# Shaping a minibinder for a barley yellow mosaic virus peptidase

A helical valine, ringed by the starting binder's phenylalanines, marked the heart of this site on the Peptidase C4 domain of Genome polyprotein 1 from Barley yellow mosaic virus. Every structure and outcome described here was computed, and none came from a binding measurement.

Target sequence: ISFGASTGILLSQVGVDVATRVGRICIGTFNMNCYFYSDWILVPGHLQDRSGNVTIQFPDQTVQTTTDALNANGVKRFYGLDVIAIRRPAILRPRTKLVKAFAIEEPVIAQMVFVDAQGVRKFTQSDWARKEENSGRWSHKISTVLGMCGCPVLDVGKNRLIGIHVATNYTKKRNEFQPFTQEVVDFINGPGTKIPYCPWVFDRPACGYSSHNALF

Starting minibinder, 81 residues: GGEIELKFFDDKFNEKKGQEFVDRELEEYRKNPNPKEMERILYDGLSQLMKENGQKDDDDNRSFAKALAEFLLEAMKQLNQ

Computed backbone of the complex, before any changes:
Amino acid sequence: ISFGASTGILLSQVGVDVATRVGRICIGTFNMNCYFYSDWILVPGHLQDRSGNVTIQFPDQTVQTTTDALNANGVKRFYGLDVIAIRRPAILRPRTKLVKAFAIEEPVIAQMVFVDAQGVRKFTQSDWARKEENSGRWSHKISTVLGMCGCPVLDVGKNRLIGIHVATNYTKKRNEFQPFTQEVVDFINGPGTKIPYCPWVFDRPACGYSSHNALF
Amino acid sequence: GGEIELKFFDDKFNEKKGQEFVDRELEEYRKNPNPKEMERILYDGLSQLMKENGQKDDDDNRSFAKALAEFLLEAMKQLNQ
Repeated sequence: ISFGASTGILLSQVGVDVATRVGRICIGTFNMNCYFYSDWILVPGHLQDRSGNVTIQFPDQTVQTTTDALNANGVKRFYGLDVIAIRRPAILRPRTKLVKAFAIEEPVIAQMVFVDAQGVRKFTQSDWARKEENSGRWSHKISTVLGMCGCPVLDVGKNRLIGIHVATNYTKKRNEFQPFTQEVVDFINGPGTKIPYCPWVFDRPACGYSSHNALF
Repeated sequence: GGEIELKFFDDKFNEKKGQEFVDRELEEYRKNPNPKEMERILYDGLSQLMKENGQKDDDDNRSFAKALAEFLLEAMKQLNQ
């Protein structure tokens, strides 16, 4: 029997658990997914080369900011990996319940959850994911669409977050994701990431005051 | 299975009972599509299935049931187009 792909929609527990943490990020013409993990927003690494106005959208909150503001607040880059961690802007409501990230070393049954261009959260079908020789990336044959880069890749058998979707390999006819290394896992779980929540940046001086106040 | 398949939910509810519930409610949705009423029915039914599976009535489990009900409703809408 086909694995859900031929006639229906497949839902998993881990996909439901991550659903509200999957969002969209837009910088200029870049429009893709992002994943809210602890006090970090995880995105593909090539995003760091963009500048300008940024929109970050989650189900309960949309944040307008700039690449300059994000950089000033903190951006962690991981050498040789196509993932960066954007420190949570203070205005973005923190989220503390999460599916734990793991650095896996063996093949797993993977699924992704993403937000499409209309803002609808969807599950992909599932498939085996395995390590690519000599690339530091893992591959799968789950069908993808443009804009899915940045969405979480989930080990559905063990309820784990294992990486983010980053590319289609047209030569090998495979989709690729950036797996978390132990370095990435240790960093995003680290104790030094706490950031005060400040929902009233310009009209209630609790986390920083500006003379450019906005009224409710 | 059905047109909406549930996999790997055994930590939250009995998966067979969950699948039967979803299959039944999809049939009811097709007879009389009422999104707000169906969302309430899904949430209440999933909450009951989780309770029967020993899950505590806490914020995490309520959020899970709400999110799953929303996904199920969206799936039912998509299939009923």

That valine was target V16, and binder F9, F64, L68 and F71 gathered around it. The binder's first strand paired with the target strand carrying I9 and L11, the following loop passed target Q13, and the third helix lay across the site. All substitutions below were in the binder.

## Round 1: E3->K

E3->K left predicted binding about the same, and the starting design remained the current lead. Both residues hydrogen-bonded to target I9 through the strand backbone, which may explain why reversing the charge mattered little.

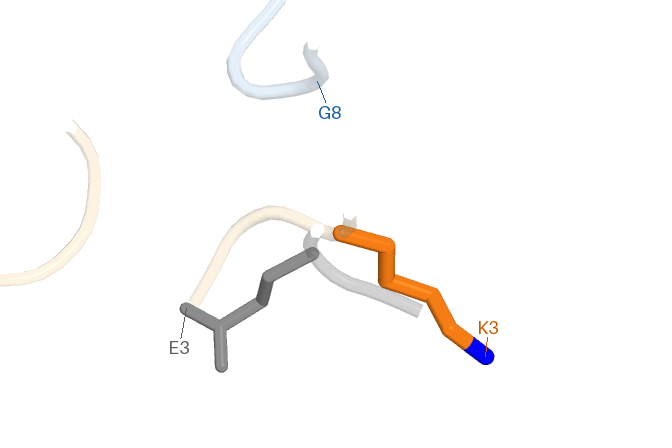
E3->K beside target G8, with the old side chain gray, the new one orange and the target blue. These views use one predicted model apiece and draw its polar contacts as dashes; the text counts only contacts that most of the models share.

## Round 2: D11->S

D11->S made no appreciable predicted difference and was not kept. In the loop, aspartate had only grazed target Q13 and N159. Serine hydrogen-bonded to that glutamine, but such bonds often do little more than replace bonds to water.

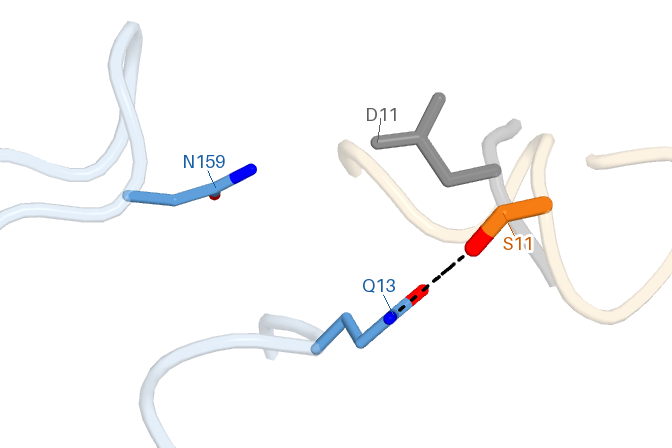
D11->S with target Q13 and N159.

## Round 3: K12->Q

K12->Q was predicted to destabilize the complex severely and was dropped. The loop lysine had rested against target Q13, whereas the glutamine variant could not be placed reliably on the target. Losing a positive charge may have mattered, but the contacts could not establish a cause.

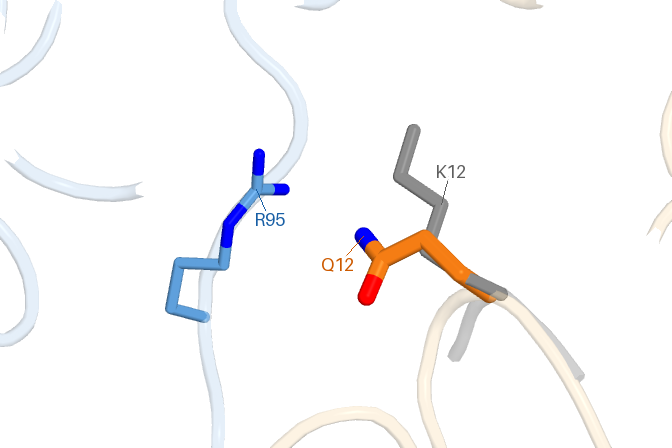
K12->Q with target R95, the old binder laid onto the new pose.

## Round 4: E3->K + S63->L + A67->V

With E3->K + S63->L + A67->V, predicted binding was essentially level, so the current lead stayed. Binder K3 extended the backbone pairing to target T7. On the third helix, two small residues that had scarcely reached the target became larger and hydrophobic: L63 met target T20, P59 and D60, while V67 met target V16, A19, T20, P59 and R121. Binder L6, F8 and K12 lost packing, perhaps offsetting these additions.

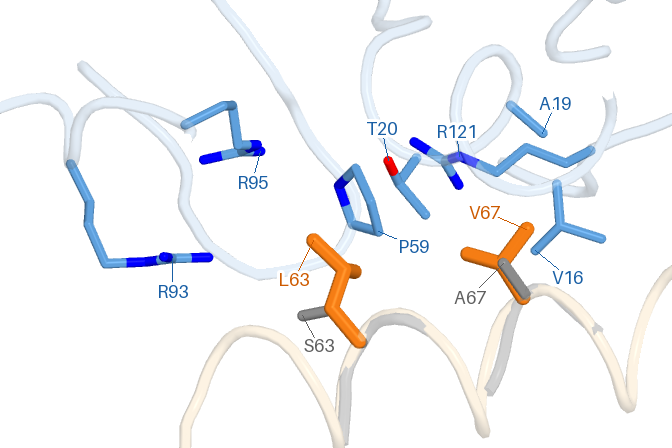
A67->V and S63->L with target V16, A19, T20, P59 and R121, the old binder laid onto the new pose.

## Round 5: L6->F + F64->N + L68->Y

L6->F + F64->N + L68->Y brought a large predicted loss and was discarded. On the strand, F6 retained contact with target L11. On the helix, Y68 still touched target V16 and added a hydrogen bond to target Q13. However, N64 gave up the phenylalanine's packing against target Q13, V16 and D17, and the binder shifted. Removing that ring was a plausible cause, though it was not tested separately.

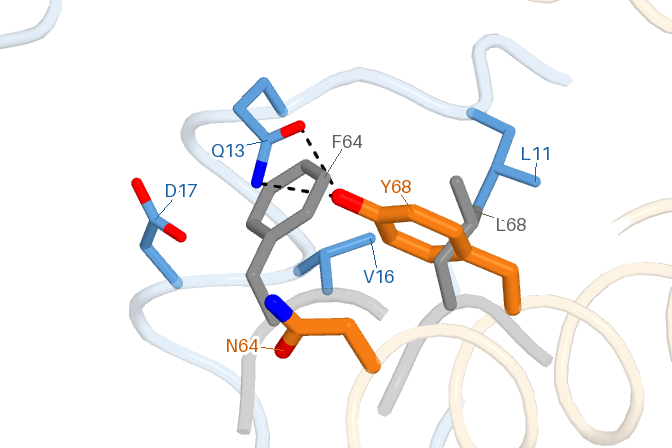
L68->Y and F64->N with target L11, Q13, V16 and D17.

## Round 6: F8->G + S63->L

Predicted binding was probably weaker with F8->G + S63->L, and the pair was set aside. The loop's F8 had leaned on target V156, while glycine merely brushed target Q13. Binder L63 reached target T20, but the pose moved, separating binder K7 from target L10 and binder F64 from target D17.

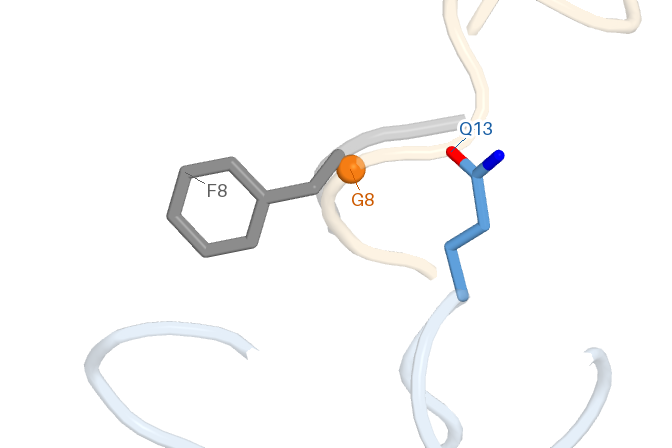
F8->G with target Q13, the old binder laid onto the new pose.

## Round 7: F8->G + K12->R + A67->V

F8->G + K12->R + A67->V was predicted to stabilize the complex, and this design became the current lead. Binder R12 kept the contact with target Q13 and formed a salt bridge with target D17, despite lying near the positive target K97. Where alanine had hardly reached target V16, V67 nestled among target V16, A19, T20, P59 and R121. Binder G8 again gave up target V156.

The salt bridge and fuller packing may have worked together, but no substitution could take sole credit. Both A67->V and F8->G had appeared in earlier combinations without a predicted gain.

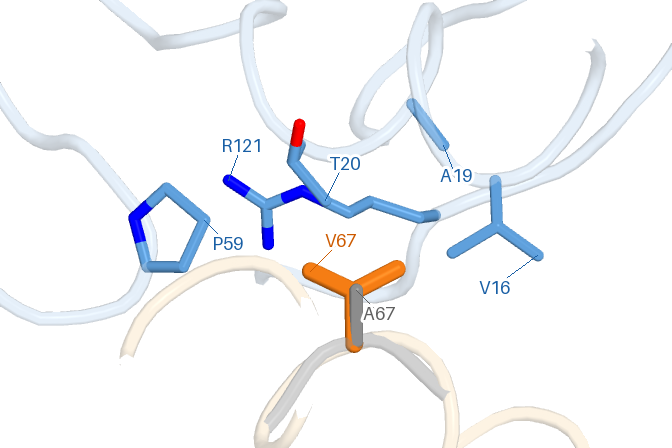
A67->V with target V16, A19, T20, P59 and R121.

## Round 8: E3->W

The E3->W variant was expected to bind about as well as the current lead and was not retained. Tryptophan preserved the backbone bond to target I9, added one to target T7, and lay against target S2, T7 and G8. Meanwhile, binder K7 lost its backbone bond to target Q13, suggesting a trade between the strand's ends.

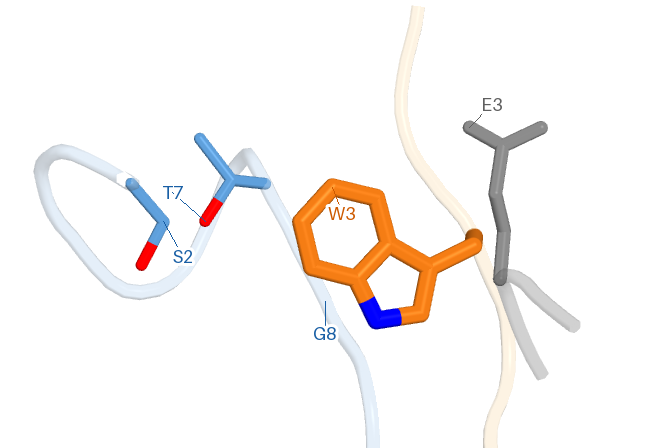
E3->W with target S2, T7 and G8.

## Round 9: K7->Y + S63->L + F64->Y

K7->Y + S63->L + F64->Y was expected to give a weaker binder and was rejected. Binder Y7 maintained the strand pairing and added contact with target S12. In the current lead, S63 touched target T20 and hydrogen-bonded to target D60; leucine exchanged that bond for broader packing. Binder Y64 stayed against target V16 and D17 but hydrogen-bonded to the backbone of target Q13 instead of packing against that residue. These contacts did not single out a cause.

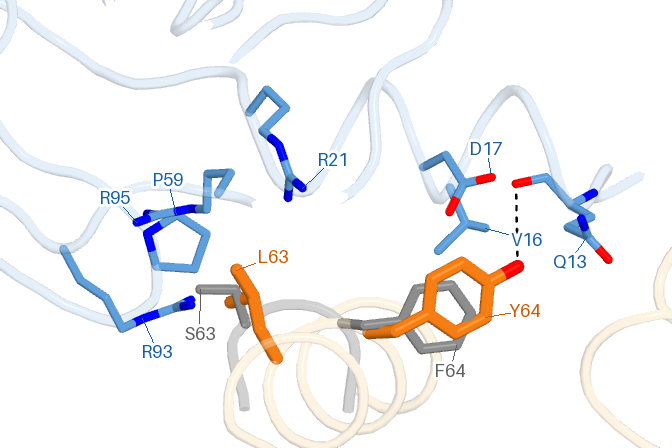
S63->L and F64->Y with target Q13, V16, D17, P59 and R95.

## Round 10: F64->Y

F64->Y alone made predicted binding much weaker, so phenylalanine stayed. Both rings touched target Q13, V16 and D17, leaving no obvious local explanation. Elsewhere, binder E5 lost contact with target L10, and binder D60 lost a salt bridge to target R21 while gaining one to target R93. The added hydroxyl may have been costly to bury. Together with the asparagine variant, this suggested that position 64 suited a wholly nonpolar ring.

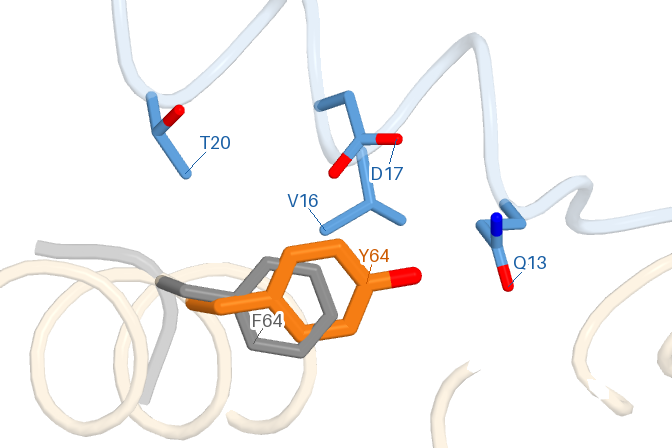
F64->Y with target Q13, V16, D17 and T20.

## Round 11: F71->L

F71->L produced a predicted gain and joined the current lead. On the third helix, phenylalanine had contacted target L11, V16, A19, R121 and F123, whereas leucine retained only target V16, R121 and F123. The smaller hydrophobic side chain perhaps fitted with less strain, even though it covered less of the target.

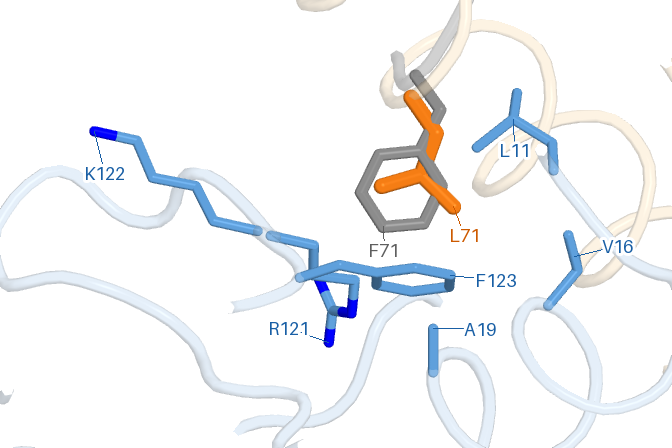
F71->L with target L11, V16, A19, R121, K122 and F123.

## Round 12: F9->S

F9->S was predicted to destabilize the complex greatly and went no further. From the loop, phenylalanine had covered target L11, S12, Q13 and V16, while serine offered only a backbone hydrogen bond to target Q13. A small polar residue probably could not replace a ring spanning the hydrophobic surface between the target's strand and helix.

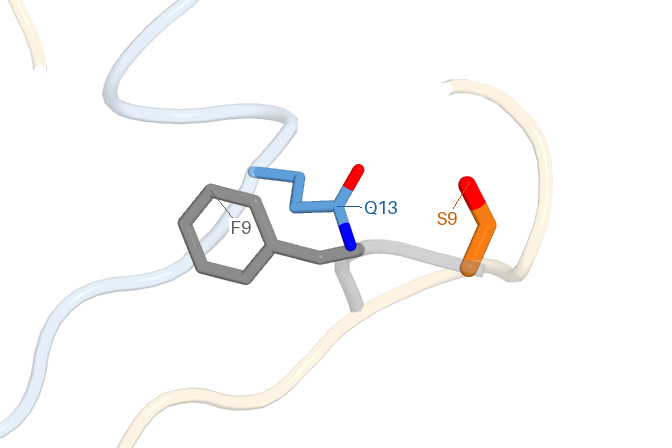
F9->S with target Q13, the old binder laid onto the new pose.

## Round 13: E3->K + S63->L

Predicted binding was slightly stronger with E3->K + S63->L, and both were carried forward. Binder K3 added backbone pairing with target T7. Serine had made only glancing contact with target T20 and D60, whereas L63 settled against both, along with target P59 and R95. Either substitution might have contributed. Leucine's earlier appearances, in combinations without a predicted gain, suggested that its value depended on the rest of the design.

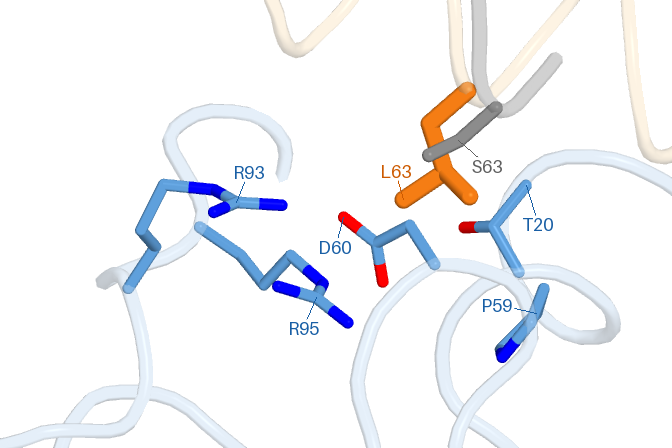
S63->L with target T20, P59, D60, R93 and R95.

## Round 14: E74->Y

E74->Y had no clear effect on predicted binding and was left out. The helix glutamate had touched target V120. Tyrosine instead lay against target K122 and F123, hydrogen-bonding to the latter's backbone. Contacts lost at binder E5, D11 and R12 may have cancelled any benefit.

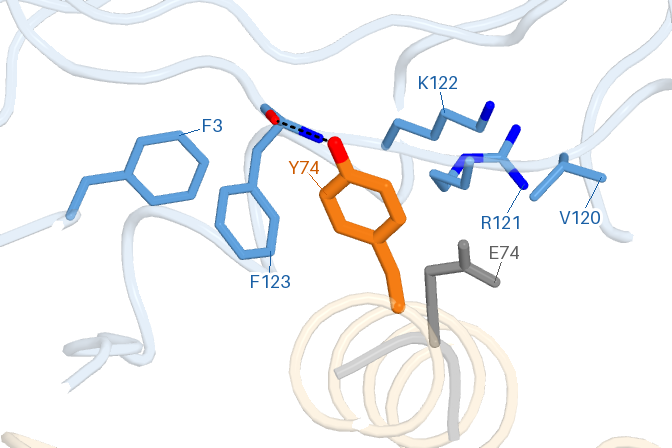
E74->Y with target F3, V120, R121, K122 and F123.

## Round 15: D59->A

D59->A gave a slight predicted gain and was kept. At this position on the third helix, alanine still touched target R93 but could not form the aspartate's salt bridge. Neighbouring binder D60 took over that pairing, so the substitution may have eased repulsion between adjacent acids while preserving the attraction.

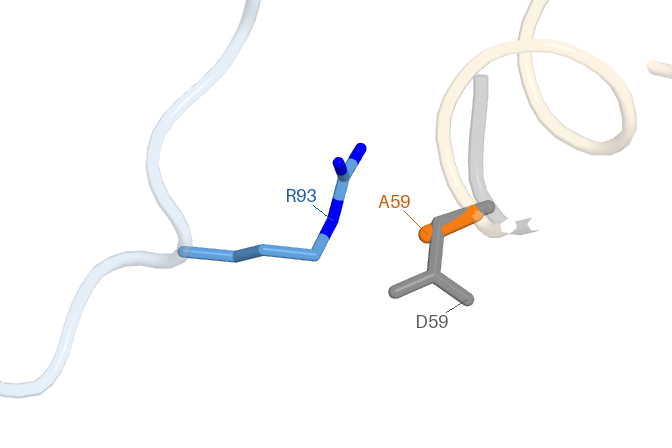
D59->A with target R93.

## The final design and what the target favored

The best design overall carried E3->K + F8->G + K12->R + D59->A + S63->L + A67->V + F71->L. It was expected to be a far stronger binder than the start, and its interface was modelled with confidence.

Final sequence: GGKIELKGFDDRFNEKKGQEFVDRELEEYRKNPNPKEMERILYDGLSQLMKENGQKDDADNRLFAKVLAELLLEAMKQLNQ

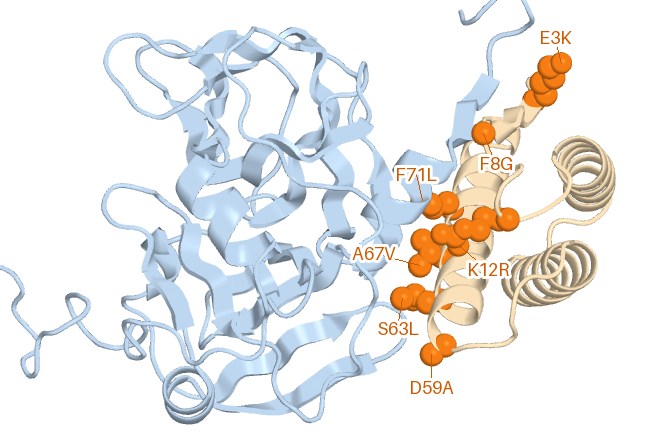
The final complex, with the target pale blue, the binder pale orange and side chains that differ from the start as orange spheres.

The predictions favored a binder strand pairing through positions 3, 5 and 7 with the backbone of target I9, L11 and Q13, with considerable side-chain freedom at position 3. Around target V16 and T20, they favored fitted hydrophobic residues: phenylalanine at binder positions 9 and 64, leucine at 71 and, as parts of combined substitutions, valine at 67 and leucine at 63. In the best model, complementary charges bordered this patch, with binder R12 facing target D17 and binder D60 facing target R21 and R93. Alanine sufficed at binder position 59.

The predictions argued most strongly against serine at binder position 9, glutamine at 12 and a polar group at 64. Adding aromatic bulk at positions 3 or 74 reached more of the target but brought no predicted gain.